The nanobody covered a largely helical surface of a MerR family transcriptional regulator from Actinomycetes, where arginine and lysine side chains lay among tyrosines and leucines. All structures and binding outcomes described here were predicted by computation, and none was measured.

Target sequence: MVDGHMQIGEVAERCGLSLRTIRYYEEVGLVAPSARSQGGFRLYTEADLRRLTVIKRMKPLGLQLEEMRELLELLSREPTELTARERERLRDFQGKADEQCDRLRTRLRTAEEFADTLHDRLSG

Starting nanobody sequence: QLQLQESGPGLVKPSETLSLTCTVSGGSILIKNYEWGWIRQPPGKGLEWIGEIDYSEWTLYNPSLENRVTISVDTSKNQFSLKLSSVTAADTAVYYCARDSDERSPWTEADVRGQGTLVTVSS

Computed backbone of the complex, before any changes:
């Protein structure tokens, strides 16, 4: 990181997204670089990296781009700034996240059962 | 040598789901830095990118289709698949599966592409 700005390569490494993915989200208007260098290179800030990190975390929800944009906007504001309708919308997103957590717990349980099977076979 | 082959029904009724599978031979779909995707060509029109998936199962979809598209992988069979729901006559096209490198865009110049399969949407 130089002068509080990052080029796309450092952003990709730090958030764990491919260059292709980061460019895609700029193309569709979800996250744009905050500045441009003298040579025309895109420059990202820590705030931009945080937004990309939030996108990565919400990916398992299976949201459409407009829902992703909506959720990012809601998360960018303090909870006290949200209307009752906006808070209800956040609860909708929370429900989707809870469903994903349930699916992941099921997958984890299955993997643990298999790991136990292997452990039992090697303990004999 | 890497080869990609599309398979699936050539005729789909309106409102149903188009489902295609791409079987990859001569190489693994688990190779890092490659994207596995679907493109289509409606009659008399240019190629249209549908979406893609990488080895970590991260998906990117054409925004115009995202509400109807699911792309998935089956690593045990070295396959990836396309499901396009709620089809209409406008979805009639030759569908291709393809591989491209992480740094390439757009998909119209994919480095390896299947032979293509015509899917007709008709009642």

Residues were numbered sequentially along each chain, without an antibody numbering scheme. In the starting model, the binder's CDR2 laid Trp58 and Leu60 across a patch that included target Thr21, Tyr24 and Lys59, while its framework reached target Tyr24, Gln64 and Leu65. Residues from all three CDRs met target Arg20. Each mutant was made from, and compared with, the best design so far, termed the reference.

The first mutant combined glutamate 52 to aspartate, tryptophan 58 to serine and arginine 104 to serine, and its predicted binding was reduced. In the reference, Glu52 formed a salt bridge with target Arg20, the backbone of Arg104 hydrogen-bonded to the same arginine, and Trp58 lay against target Leu17, Thr21, Lys56 and Lys59. The mutant could not be placed reliably on the target. Losing the broad indole ring was a plausible cost, but the swaps could not be assessed separately.

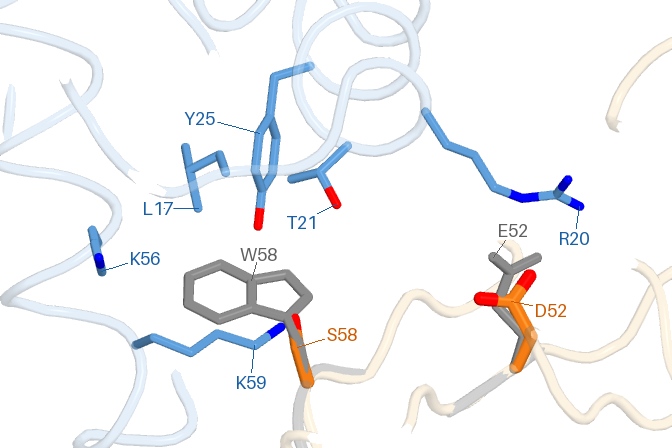
Tryptophan 58 to serine and glutamate 52 to aspartate are overlaid on the reference pose, with old side chains in gray, new ones in orange and target residues, including Arg20, Thr21 and Lys59, in blue. Dashes in these pictures mark polar contacts in a single prediction; only those that persist from model to model count as bonds in the text.

Tryptophan 58 to serine, together with leucine 60 to isoleucine and aspartate 102 to leucine, also reduced predicted binding. Leu60 had rested on target Thr21 and Tyr24, whereas Asp102 had only grazed target Ser18, Leu19, Arg20 and Arg23. No dependable model of the complex emerged. The mutant shared the loss of Trp58 with the previous one, although altered branching at position 60 or the loss of an acid near the target's arginines could also have mattered.

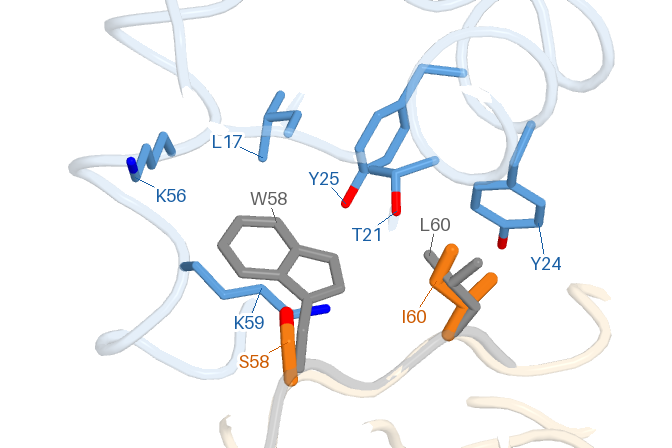
Tryptophan 58 to serine and leucine 60 to isoleucine are superimposed on the reference pose near target Leu17, Thr21, Tyr24 and Lys59.

With glutamate 52 to leucine and serine 101 to glutamate, predicted binding was again reduced. Both original residues had engaged target Arg20, Glu52 through packing and its salt bridge and Ser101 through a backbone hydrogen bond. The new contacts were uncertain, but leucine could not have kept the ion pair, and an acid added in CDR3 apparently did not compensate.

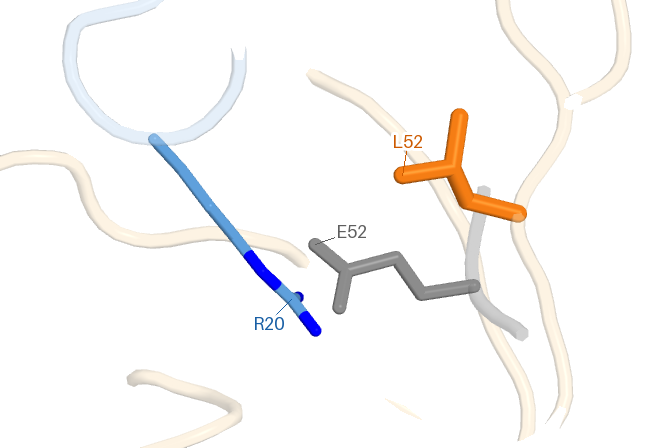
Glutamate 52 to leucine is shown beside target Arg20.

The single swap of leucine 60 to serine reduced predicted binding. Leucine had covered target Thr21 and Tyr24, and without it the binder had no well-defined position. A small polar side chain was probably a poor partner for a threonine methyl group and an aromatic ring, both of which offer surface for hydrophobic packing.

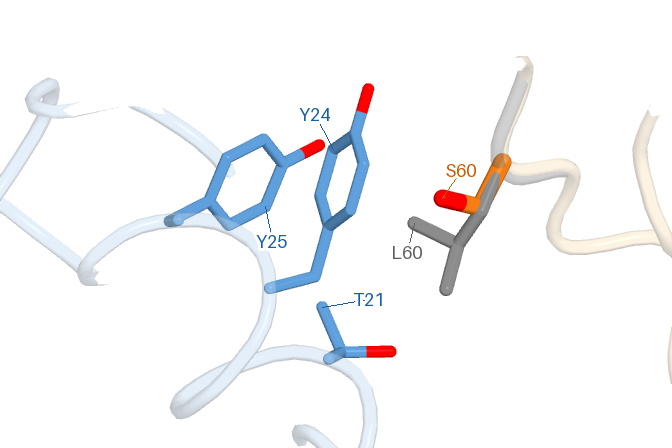
Leucine 60 to serine is laid onto the reference pose with target Thr21, Tyr24 and Tyr25.

Changing threonine 59 to glutamine likewise left predicted binding reduced. The binder's Thr59 had hydrogen-bonded to the target's Lys59 through both backbone and side chain. Glutamine can also accept hydrogen bonds, but its longer, more flexible side chain may have misplaced the acceptor. The mutant complex was too uncertain to confirm this, and the starting design remained the reference.

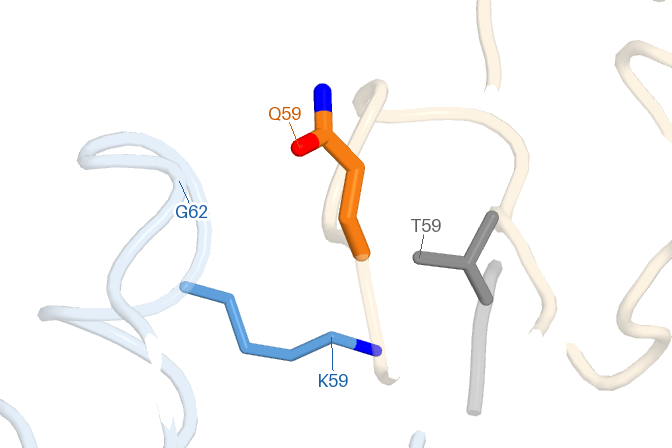
Threonine 59 to glutamine in the binder is shown with target Lys59 and Gly62.

A mutant carrying glutamate 35 to serine and proline 106 to serine showed greatly improved predicted binding. Glu35 in CDR1 had packed against target Arg20, which the smaller Ser35 only brushed, and position 106 in CDR3 made no persistent target contact before or after. Elsewhere, the backbone of binder Arg104 gained a hydrogen bond to target Arg23, and Glu52 ceased to pack on Arg20 while keeping its salt bridge. Less crowding around Arg20, or a CDR3 backbone released from the constraint of proline, could have explained the gain. Both swaps were carried into the new reference.

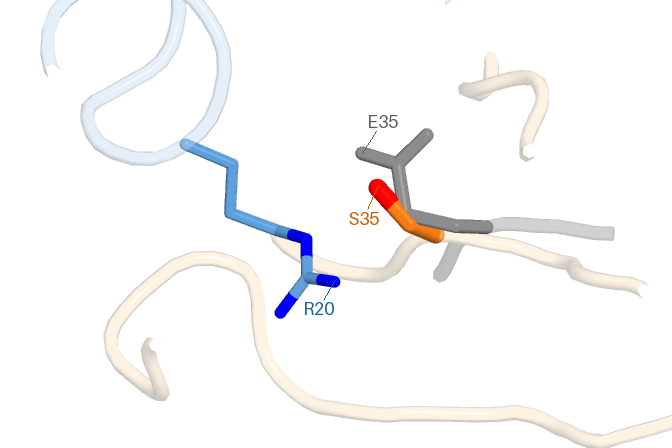
Glutamate 35 to serine is shown next to target Arg20.

Pairing tryptophan 58 to serine with tryptophan 107 to phenylalanine sharply reduced predicted binding. In this reference, Trp58 contacted target Tyr25 as well as Leu17, Thr21, Lys56 and Lys59, and Trp107 leaned on target Arg20. The mutant yielded no trustworthy pose. Both swaps removed aromatic surface, with much more lost at position 58, but their individual costs were unresolved.

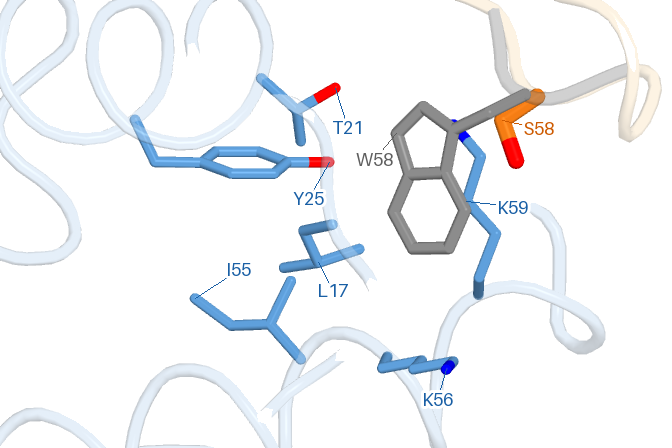
Tryptophan 58 to serine is overlaid on the reference pose among target Leu17, Thr21, Tyr25, Ile55, Lys56 and Lys59.

After the swaps of tyrosine 61 to tryptophan and serine 101 to isoleucine, predicted binding was reduced. Both positions kept their backbone hydrogen bonds, Trp61 to target Tyr24 and Ile101 to target Arg20. However, the backbone bond from binder Thr59 to target Lys59 disappeared. One of the bulkier side chains may have shifted CDR2 relative to the target, so preserving the contacts at a swapped position did not ensure that those elsewhere survived.

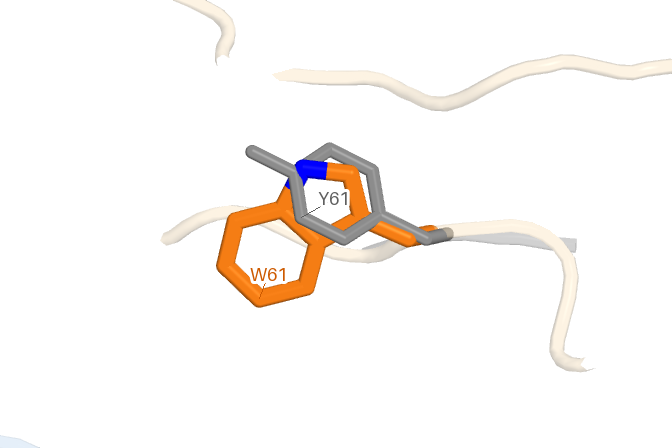
Tyrosine 61 to tryptophan is shown with no target residue near enough to be drawn.

Tryptophan 58 to tyrosine, combined with arginine 104 to glycine, gave a large reduction in predicted binding. The swaps altered both the aromatic contact in CDR2 and a CDR3 residue whose backbone had bonded to target Arg20 and Arg23. A smaller ring and a more flexible loop were each possible causes, but the binding geometry could not be established.

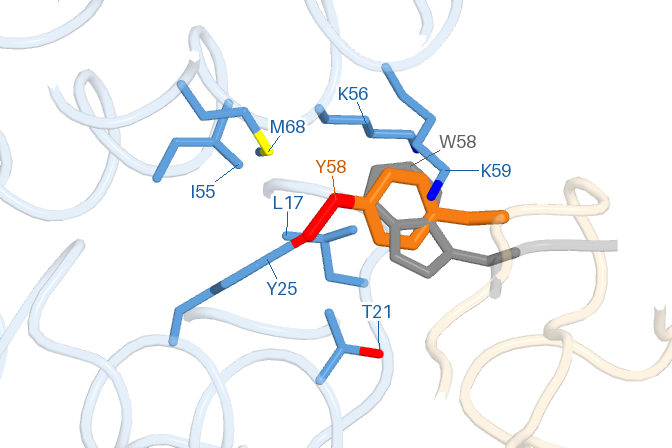
Tryptophan 58 to tyrosine is drawn with target residues including Leu17, Tyr25, Lys56, Lys59 and Met68.

When tryptophan 58 to tyrosine was made alone, predicted binding was still greatly reduced. The binder again lacked a reliable placement, so this swap was sufficient for a large loss without the glycine. Aromatic character alone did not appear to be enough. The fused rings of tryptophan probably spanned the patch from target Leu17, Thr21 and Tyr25 to the aliphatic stems of Lys56 and Lys59 in a way that neither tyrosine nor serine could.

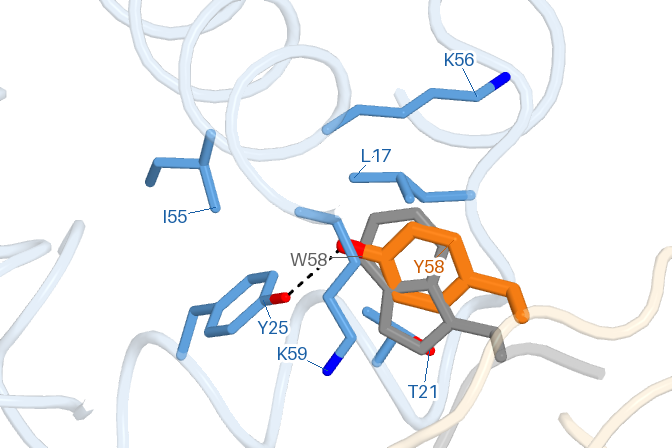
Tryptophan 58 to tyrosine is shown among target Leu17, Thr21, Tyr25, Ile55, Lys56 and Lys59.

Swapping tryptophan 107 to arginine improved predicted binding. Where the tryptophan had simply packed against target Arg20, Arg107 hydrogen-bonded to that residue's backbone and formed a salt bridge with target Glu27. It also brought a positive charge close to Arg20, but the new polar contacts appeared to outweigh the repulsion. This mutant became the reference.

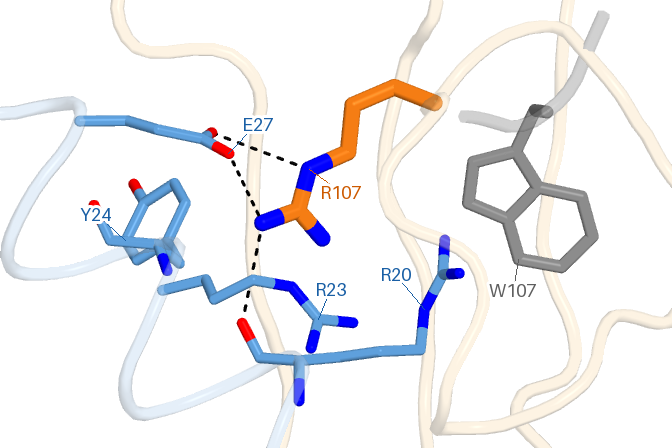
Tryptophan 107 to arginine is shown with target Arg20, Arg23, Tyr24 and Glu27.

Serine 101 to glycine strongly reduced predicted binding. The backbone hydrogen bond from position 101 to target Arg20 gave way to a glancing contact, although neighbouring binder Asp100 gained packing on that arginine. Glycine retains the backbone groups needed for such a bond, and isoleucine had preserved it, so the likely cause was added flexibility that let this part of CDR3 drift out of position.

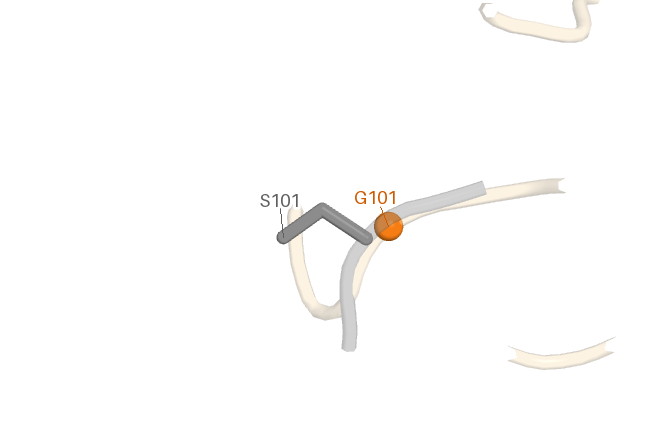
Serine 101 to glycine is shown alone, as no target residue lay within drawing distance.

Tested by itself, glutamate 52 to aspartate reduced predicted binding. Asp52 kept the salt bridge to target Arg20 and packed against it, as did binder Ser35 and Asp54 in terms of packing, with Asp54 adding a salt bridge of its own. In exchange, Arg20 lost its salt bridge to binder Asp100 and its hydrogen bonds to Ser35 and the Arg104 backbone. The shorter acid seemed to draw the arginine towards CDR2 at the expense of its CDR3 contacts.

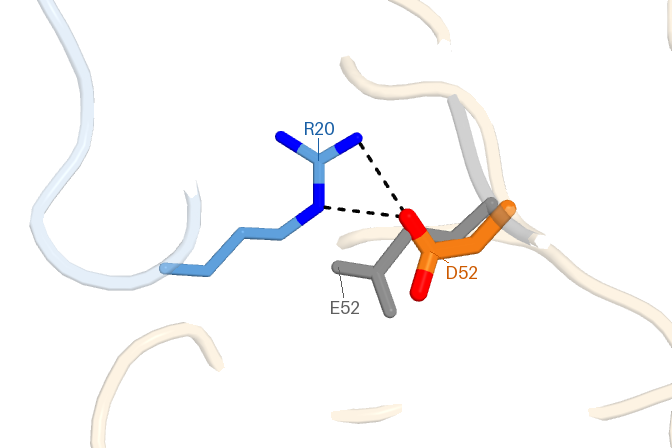
Glutamate 52 to aspartate is drawn beside target Arg20.

For the combination of serine 35 to aspartate, aspartate 54 to asparagine and arginine 104 to lysine, predicted binding was greatly reduced. Asp35 replaced a hydrogen bond to target Arg20 with packing and a salt bridge, and position 54 stayed in marginal contact with target Ser18. Lys104 retained the backbone bond to target Arg23 but not that to Arg20, and binder Asp102 no longer packed on Ser18. An acid at position 35 may have disturbed the fit between Arg20 and CDR3, consistent with the earlier gain when Glu35 was removed, although neither mutant isolated this position.

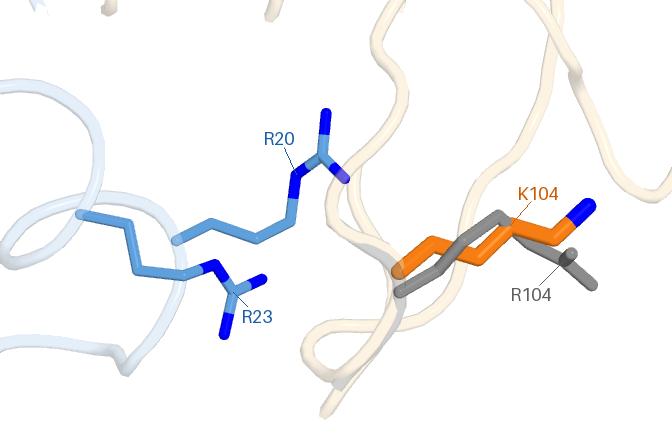
Arginine 104 to lysine is shown with target Arg20 and Arg23.

Aspartate 54 to asparagine, aspartate 100 to isoleucine and arginine 104 to glutamate together improved predicted binding. Asn54 only skimmed target Ser18 and Thr21, as the aspartate had. Ile100 traded a salt bridge with target Arg20 for packing, while Glu104 kept the backbone bonds to target Arg20 and Arg23. Binder Glu52 regained its packing on Arg20, and Ser35 lost its hydrogen bond. Reversing a positive charge near the target's arginines and adding a nonpolar contact were both plausible benefits, but no single swap could be credited. All three were retained.

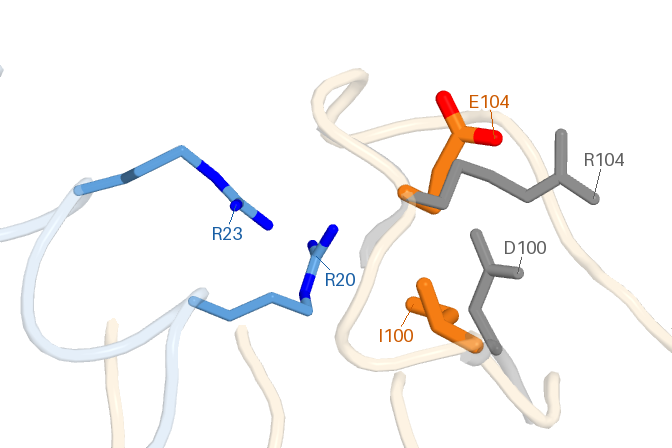
Arginine 104 to glutamate and aspartate 100 to isoleucine are shown beside target Arg20 and Arg23.

This mutant was the best design overall, with a confidently modelled interface and predicted binding greatly improved over the start. It differed from the starting nanobody by Ser35, Asn54, Ile100, Glu104, Ser106 and Arg107.

Final nanobody sequence: QLQLQESGPGLVKPSETLSLTCTVSGGSILIKNYSWGWIRQPPGKGLEWIGEINYSEWTLYNPSLENRVTISVDTSKNQFSLKLSSVTAADTAVYYCARISDEESSRTEADVRGQGTLVTVSS

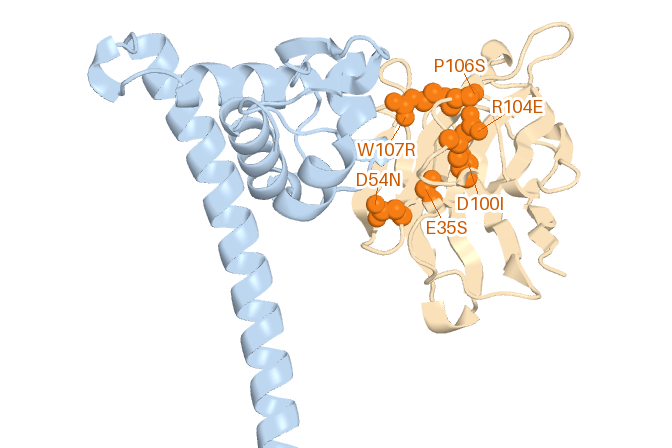
The whole final complex is shown with the target in pale blue, the binder in pale orange and the side chains that differ from the start as orange spheres.

Taken together, the predictions favored a binder with tryptophan at position 58 on the patch between target Leu17 and Lys59, leucine at 60 against target Thr21 and Tyr24, and threonine at 59 bonded to target Lys59. Framework Trp49, Pro63 and Glu66 extended the interface over target Tyr24, Gln64 and Leu65, but were never varied. Around target Arg20, the preferred arrangement combined the reach of glutamate at position 52 with hydrogen bonds from the CDR3 backbone and Asp102, while arginine at 107 paired with target Glu27. Serines at 35 and 106, isoleucine at 100 and glutamate at 104 were favored as parts of combinations. The predictions disfavored a smaller residue at 58, glutamine at 59, serine at 60, aspartate at 52 and glycine at 101. New salt bridges to Arg20 brought no net predicted benefit in mutants that also lost its bond to the backbone at position 104.